The target was the twitching motility protein PilT, and the sequence used may represent one domain of it.

Target sequence: MVQILAGEKGVGKTKRLIAMANEASKEAKGCVVFIDDDNSRMYDLHYSVRFVDTPKFIMESPQVFKGFVCGILSQNNDIEKVYIDGLNYIMEKINNSEFTEFICQLNDISKETETDFTMIISRKQEELPSEIHPYIIS

The site combined helices, a strand and neighbouring loops. Target Arg50, Phe51, Val52 and Asp53 formed the strand, with Met42, Tyr43 and the loop around Tyr47 nearby. A largely nonpolar helical region included Phe57, Ile58, Val64, Phe68 and Ile72, along with Gly67 and Gly71.

The starting design, a 63-residue minibinder: QITLSDAIEEVEEELEEVAEEMEEYIEENGFDAAGAGVFFVQYADLTDQLRLLKQELKEEEKQ

All structures and binding changes described here were computed predictions, and none was observed in an experiment. Each round mutated the best design so far, called the parent. Mutations always refer to the binder.

## Round 1: Gly37Ala

Gly37Ala added a methyl group in the binder's second helix. The starting design had no reliable pose, so Gly37 had no assignable contacts. In the predictions, the mutation seemed to help binding, and it was kept.

Ala37 rested against target Gly71. Alanine favors a helix more than glycine does, and its methyl group may also have filled the shallow space over the target's glycine.

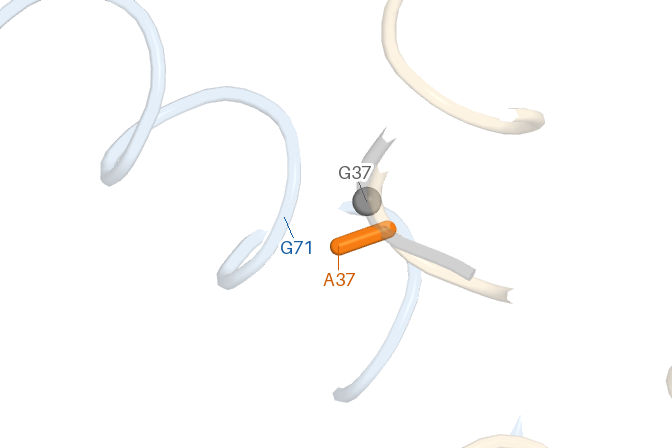
Gly37Ala beside target Gly71, with the old side chain in gray, the new one in orange and target residues in blue. The close-ups each come from a single predicted structure, whose polar contacts are dashed; the discussion ignores those that don't recur across predictions.

## Round 2: Asp48Asn, Arg51Lys

In the second helix, Asp48 lay against target Arg50 and hydrogen-bonded to the backbone of target Phe51. Arg51 touched target Met42 and Phe51 and bonded to the backbone of His46 and Val49. Together, Asp48Asn and Arg51Lys made predicted binding stronger, and both were carried forward.

Asn48 retained the aspartate's contacts. Lys51 retained the arginine's, adding target Leu45 and a hydrogen bond to the Tyr47 backbone, while binder Gln55 left target Tyr43. A closer fit to the loop may have helped, but neither mutation was tested alone.

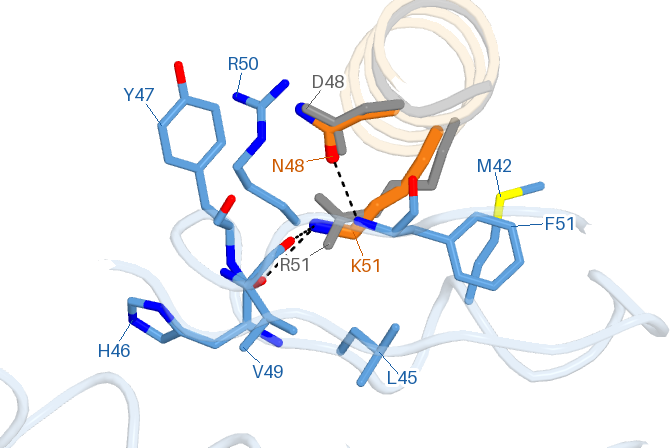
Arg51Lys and Asp48Asn with target Met42, Leu45, Tyr47, Arg50 and Phe51.

## Round 3: Glu23Asn, Val41Asn, Ala44Glu

Glu23, in the first helix, touched target Phe57. In the second helix, Val41 met target Gln75 and Ala44 met target Val52. The variant was predicted to bind the target far worse and was dropped.

It could no longer be placed reliably. Pressing a charged glutamate against nonpolar Val52 was a plausible cost, although both asparagines could also have weakened their helices.

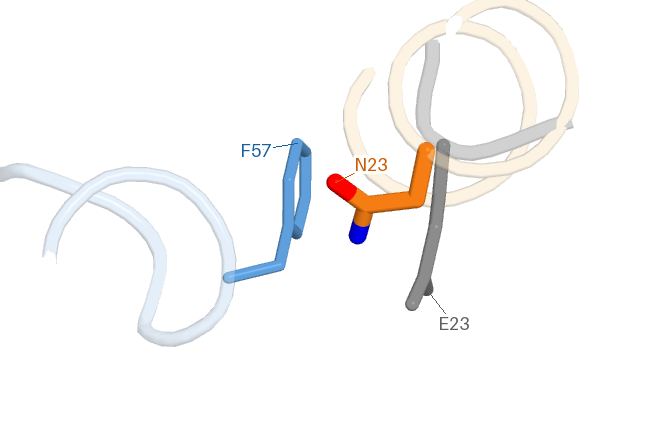
Glu23Asn near target Phe57, with the variant laid onto the parent's pose.

## Round 4: Phe40Tyr, Asn48Phe, Lys54Tyr

All three positions lay in the second helix. Phe40 contacted target Ile58, Gly67 and Phe68, Asn48 engaged target Arg50 and the Phe51 backbone, and Lys54 touched target Met42 and Tyr43. From what the model said, these mutations likely diminished binding greatly, so the parent stayed.

No dependable pose emerged to explain why. A bulky ring at position 48 may have suited the polar strand edge poorly, but its effect could not be separated from the others.

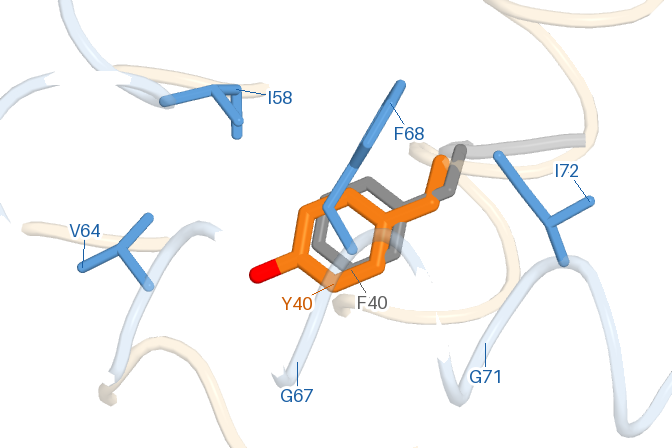
Phe40Tyr among target Ile58, Val64, Gly67, Phe68, Gly71 and Ile72.

## Round 5: Phe31Pro

Phe31, in the loop between the binder's helices, touched target Gln63, Val64 and Gly67. Computed binding with Phe31Pro improved, and the variant became the parent.

Pro31 touched only target Val64, so the contacts did not explain the gain. Proline restricts the backbone and may have steadied the loop in a useful shape.

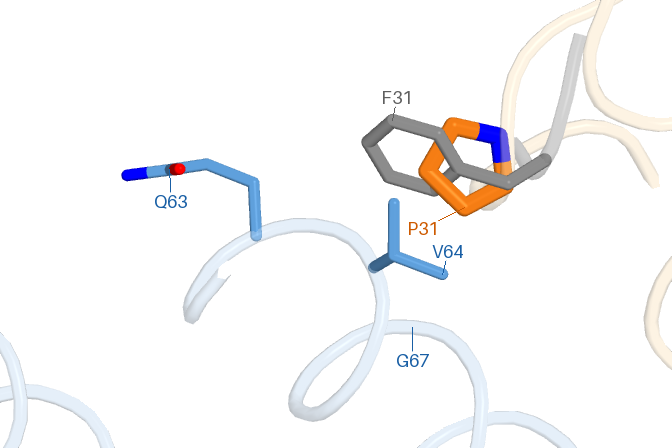
Phe31Pro beside target Gln63, Val64 and Gly67.

## Round 6: Pro31Ala, Asn48Leu, Lys51Trp

Pro31 sat on target Val64, Asn48 bonded to the target strand, and Lys51 bonded to the backbone of target His46, Tyr47 and Val49. The variant's predicted affinity sank far below the parent's, and it was discarded.

The binder shifted. Ala31 touched target Gln63 and Val64, Leu48 touched target Arg50, and Trp51 moved to target Ser48 and Arg50. The hydrogen bonds from positions 48 and 51 disappeared, as did the contact between Ala37 and target Gly71. Losing these anchors probably outweighed the contacts gained elsewhere.

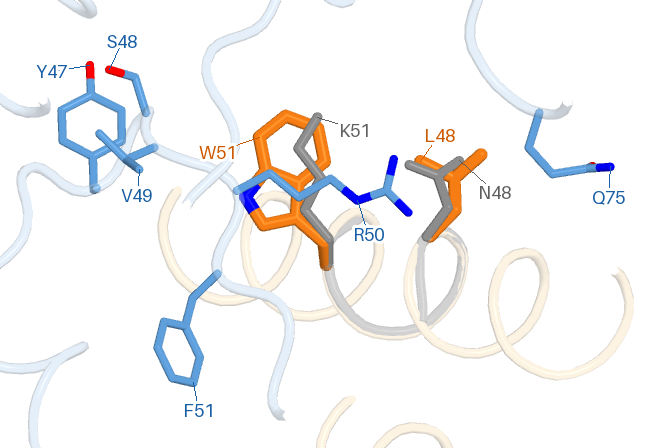
Lys51Trp and Asn48Leu near target Tyr47, Ser48, Arg50 and Phe51, with the parent laid onto the variant's pose.

## Round 7: Glu23Lys, Thr47Ser, Lys51Tyr

Glu23 rested on target Phe57, and Lys51 bonded to the target loop. Thr47, in the second helix, touched target Val52 and Asp53 and bonded to the backbone of Phe51 and Asp53. The combination seemed to hurt modelled binding and was not kept.

Lys23 still met target Phe57, but Ser47 lost the bond to target Phe51. Tyr51 bonded to the backbone of target Leu45 and His46, giving up Tyr47 and Val49. Binder Ile26 and Ala37 also lost their packing, suggesting a poorer fit beyond the mutated positions.

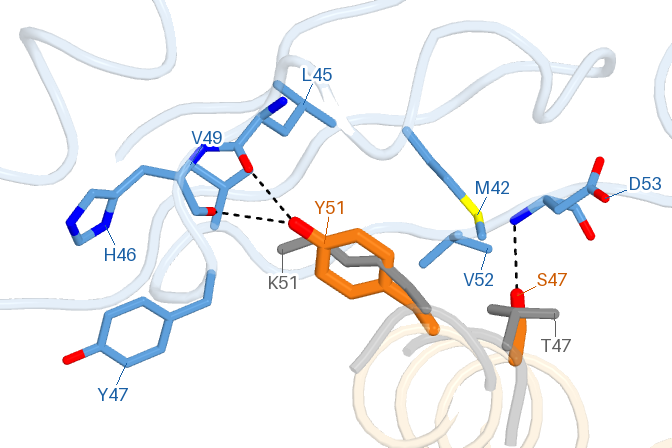
Lys51Tyr and Thr47Ser with target Met42, Leu45, His46, Val52 and Asp53.

## Round 8: Phe40Tyr, Lys51Ile

Phe40 lay against target Ile58, Gly67 and Phe68. Lys51 reached across target Met42 and Phe51 to the loop backbone. The two mutations made predicted binding much weaker, and the parent was retained.

The variant's placement was uncertain. Isoleucine is shorter than lysine, branches near the backbone and has no side-chain hydrogen-bond donor, so it may have failed to engage the loop. This pair did not isolate that effect.

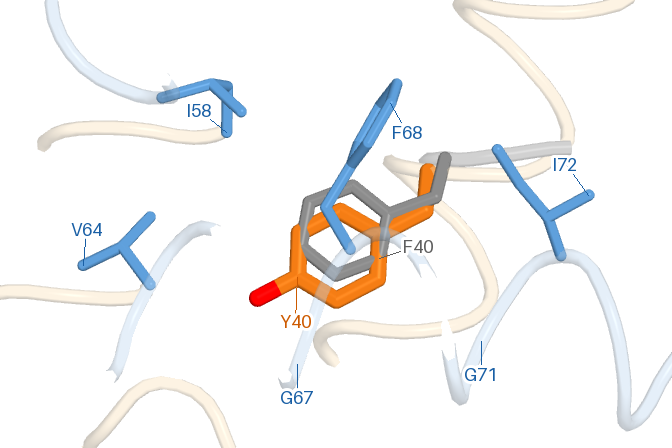
Phe40Tyr facing target Ile58, Gly67, Phe68 and their neighbours.

## Round 9: Glu23Asp, Asn48Glu, Leu52Lys

Glu23 touched target Phe57, Asn48 met target Arg50 and the Phe51 backbone, and Leu52 in the second helix leaned on target Tyr47. The variant was expected to bind the target far worse and was set aside.

There was no trustworthy pose to inspect. Exchanging leucine for a charged residue may have spoiled the packing on Tyr47. Any attraction between Glu48 and target Arg50 was evidently too little to rescue the combination.

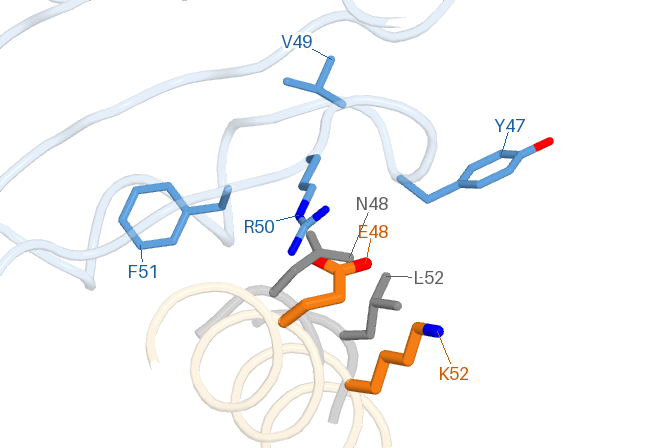
Asn48Glu and Leu52Lys beside target Tyr47, Val49, Arg50 and Phe51.

## Round 10: Glu23Pro, Phe40Tyr, Lys58Arg

Glu23 contacted target Phe57, and Phe40 contacted target Ile58, Gly67 and Phe68. Lys58, late in the second helix, touched target Tyr43. According to the model, the mutations likely had little net effect on binding, and the parent stayed.

Each replacement kept its predecessor's partners, even proline, which usually strains a helix. Tyrosine could therefore fit at position 40, which suggested that its companion mutations mattered in rounds 4 and 8.

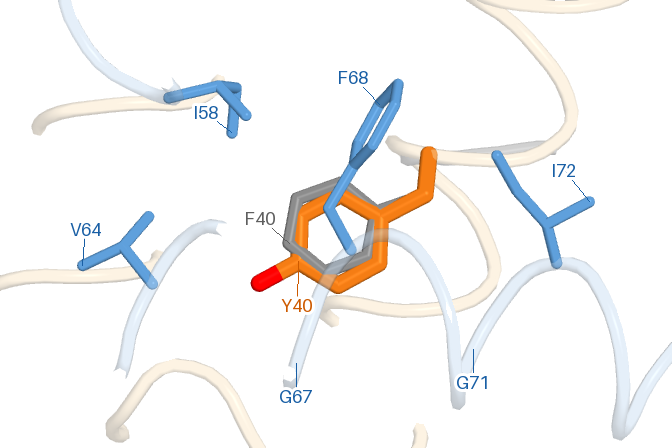
Phe40Tyr with target Ile58, Val64, Gly67, Phe68, Gly71 and Ile72.

## Round 11: Glu23Lys, Asp32Phe, Thr47Ser

Glu23 lay on target Phe57, the loop residue Asp32 only grazed target Gly67, and Thr47 bonded to the target strand. Predicted binding with these mutations improved, and all three were carried forward.

Phe32 settled against target Lys66 and Gly67. Lys23 stayed on target Phe57, and Ser47 kept the bonds to the backbone of target Phe51 and Asp53. Binder Ile26 lost target Phe57, and Phe40 lost target Ile58. The new ring plausibly helped by covering the exposed surface around a glycine, though it was not tested alone. Since Glu23Lys and Thr47Ser also appeared in round 7, Lys51Tyr became the likelier problem there.

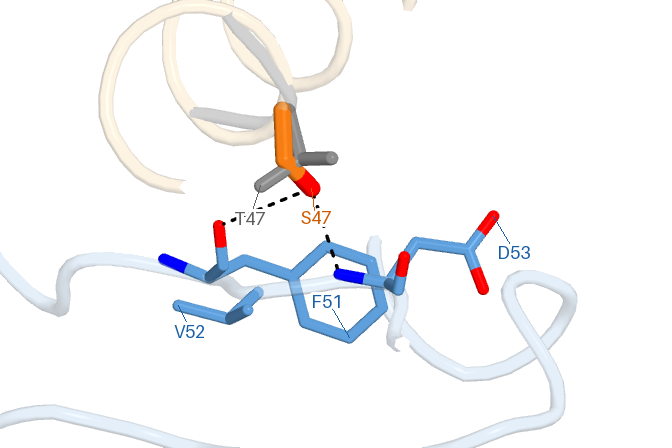
Thr47Ser alongside target Phe51, Val52 and Asp53.

## Round 12: Ala19Arg, Phe40Leu, Asp45Glu

Ala19, in the first helix, brushed target Phe57. In the second helix, Phe40 covered target Gly67 and Phe68, and Asp45 formed a salt bridge with target Arg50. The variant's computed affinity fell far below the parent's, and it was dropped.

No clear binding mode remained. Arginine might have crowded Phe57, leucine lacked the flat aromatic face, and the longer glutamate might have misaligned the salt bridge.

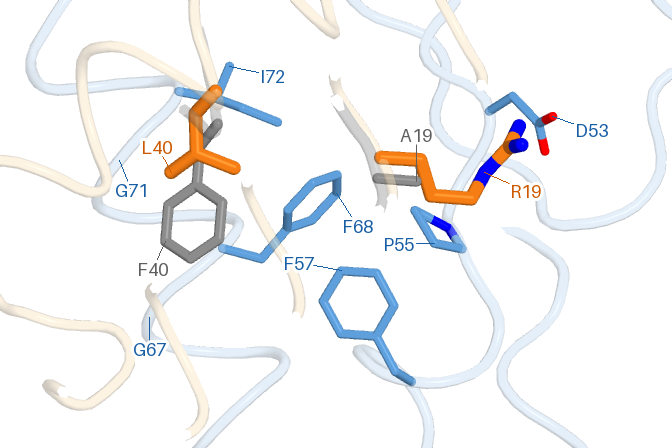
Phe40Leu and Ala19Arg near target Pro55, Phe57, Gly67 and Phe68.

## Round 13: Ala7Gln, Val41Gly, Ala44Val

Ala7, in the first helix, had no consistent target contact. Val41 touched target Gln75, and Ala44 touched target Val52. This set seemed to help binding in the model, and it became the parent.

Val44 reached target Phe68 and Ile72 as well as Val52. Gly41 only skimmed target Gln75, and Gln7 found no steady partner. Elsewhere, Ala37 gained target Gln75, Phe40 regained target Ile58, and binder Tyr43 met target Val52. Fuller nonpolar packing at position 44 was a likely contributor, perhaps aided by the room freed at position 41.

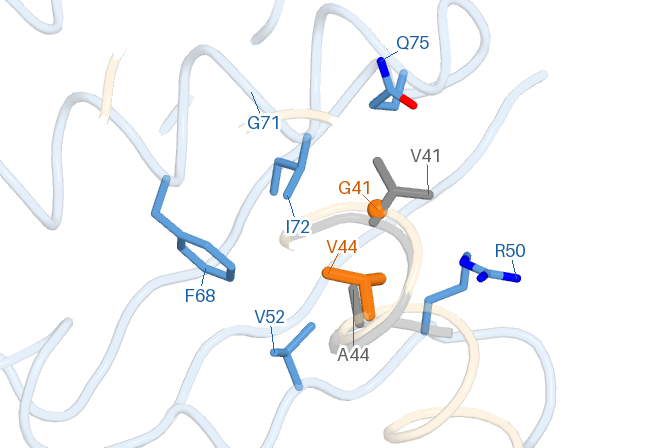
Ala44Val and Val41Gly among target Val52, Phe68, Ile72 and Gln75.

## Round 14: Ala19Leu, Phe32Asp, Phe40Val

Ala19 scarcely reached target Pro55 and Phe57. Phe32 covered target Lys66 and Gly67, while Phe40 sat on target Ile58, Gly67 and Phe68. The mutations made modelled binding weaker and were not kept.

Leu19 packed against both of the alanine's neighbours, but Asp32 hardly met target Gly67. Val40 contacted target Phe68, Gly71 and Ile72, while Ala37 lost target Gly71 and Val44 lost target Phe68. Removing both rings around Gly67 probably cost more than the leucine supplied.

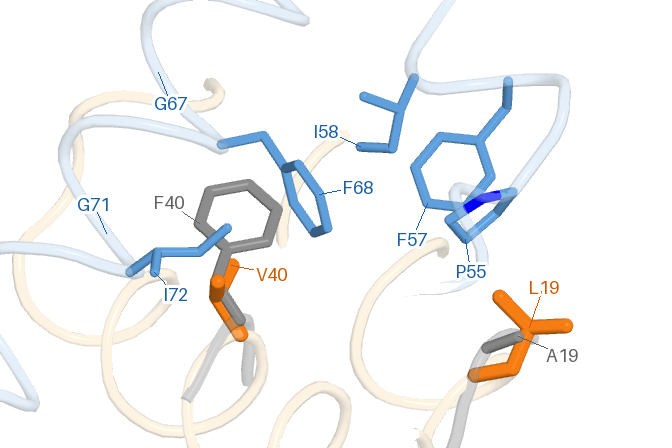
Phe40Val and Ala19Leu with target Pro55, Phe57, Phe68, Gly71 and Ile72.

## Round 15: Ile26Val, Asn48Gln, Lys51Phe

Ile26, in the first helix, touched target Phe57. Asn48 met target Arg50 and the Phe51 backbone, and Lys51 lay on target Met42 and Phe51 while bonding to the loop. By the model's account, the mutations likely enhanced binding, and they were kept.

Val26 stayed on target Phe57. Gln48 packed against target Arg50 and now hydrogen-bonded to it. Binder Phe51 nestled among target Met42, Tyr47 and Phe51. Binder positions 47, 48 and 51 all gave up their earlier bonds to the target backbone, so aromatic packing and the new Arg50 bond may together have more than compensated.

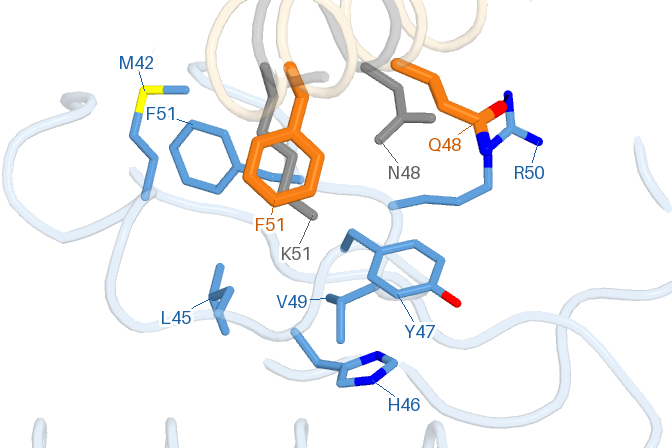
Lys51Phe and Asn48Gln beside target Met42, Tyr47, Arg50 and Phe51.

## Round 16: Val26Ala, Pro31Asn, Ala37Tyr

Val26 touched target Phe57, Pro31 touched target Val64, and Ala37 sat over target Gly71. Predicted binding with these mutations worsened sharply, and the parent stayed.

Ala26 made only glancing contact with target Phe57, and Asn31 moved to target Gln63. Tyr37 still met target Gly71, but the packing nearby rearranged: binder Phe32 traded target Lys66 for Val64, Phe40 traded target Ile58 for Gly71, and Val44 lost target Phe68. The tyrosine may have wedged the helices apart, although a looser loop or weaker Phe57 contact could also have contributed.

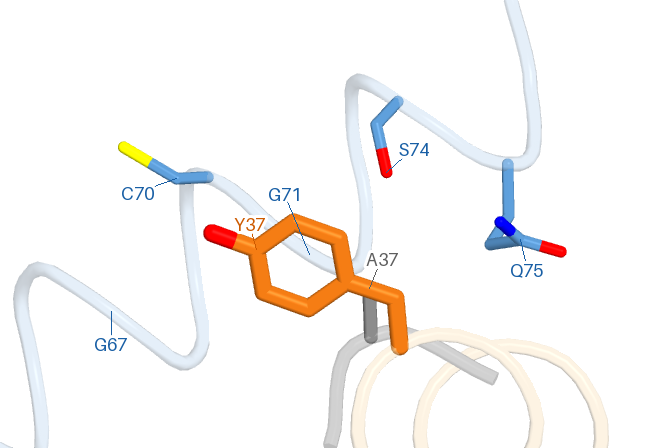
Ala37Tyr near target Gly67, Cys70, Gly71, Ser74 and Gln75.

## The best design and the target's preferences

The round 15 variant was the best overall, with a confidently modelled interface and far better predicted binding than the start. It carried Glu23Lys, Ile26Val, Phe31Pro, Asp32Phe, Gly37Ala, Val41Gly, Ala44Val, Thr47Ser, Asp48Gln and Arg51Phe, plus Ala7Gln outside the interface.

Final sequence: QITLSDQIEEVEEELEEVAEEMKEYVEENGPFAAGAAVFFGQYVDLSQQLFLLKQELKEEEKQ

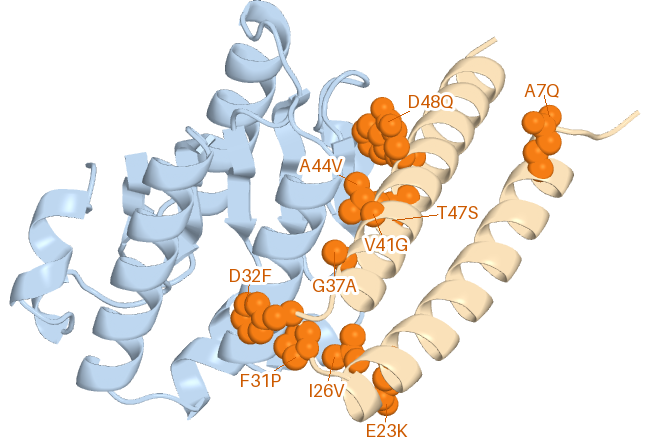
The final complex, with the target in pale blue, the binder in pale orange and side chains that differ from the start as orange spheres.

The predictions favored an interface carried mainly by the binder's second helix. Its core had a small alanine at position 37 over target Gly71, an aromatic ring at 40 against target Ile58, Gly67 and Phe68, and a compact nonpolar residue at 44 against target Val52, Phe68 and Ile72. Farther along, they favored a neutral amide at 48 beside target Arg50. Position 51 accepted either lysine bonding to the target loop or, in the best design, phenylalanine packing against target Met42, Tyr47 and Phe51.

Around this core, the favored loop had proline at 31 and phenylalanine at 32. Binder Met22, Lys23 and Val26 covered target Phe57, binder Tyr43 bonded to the target Asp53 backbone, Leu52 met target Tyr47, and Lys54 and Lys58 lay against target Tyr43.

The predictions disfavored variants with bulk at binder position 37, aliphatic residues at 40, a negative charge at 44, or lysine at 52. The same held for leucine, phenylalanine or glutamate at 48, and for tryptophan, tyrosine or isoleucine at 51. Each of these came with other mutations, so they remained cautions rather than isolated effects.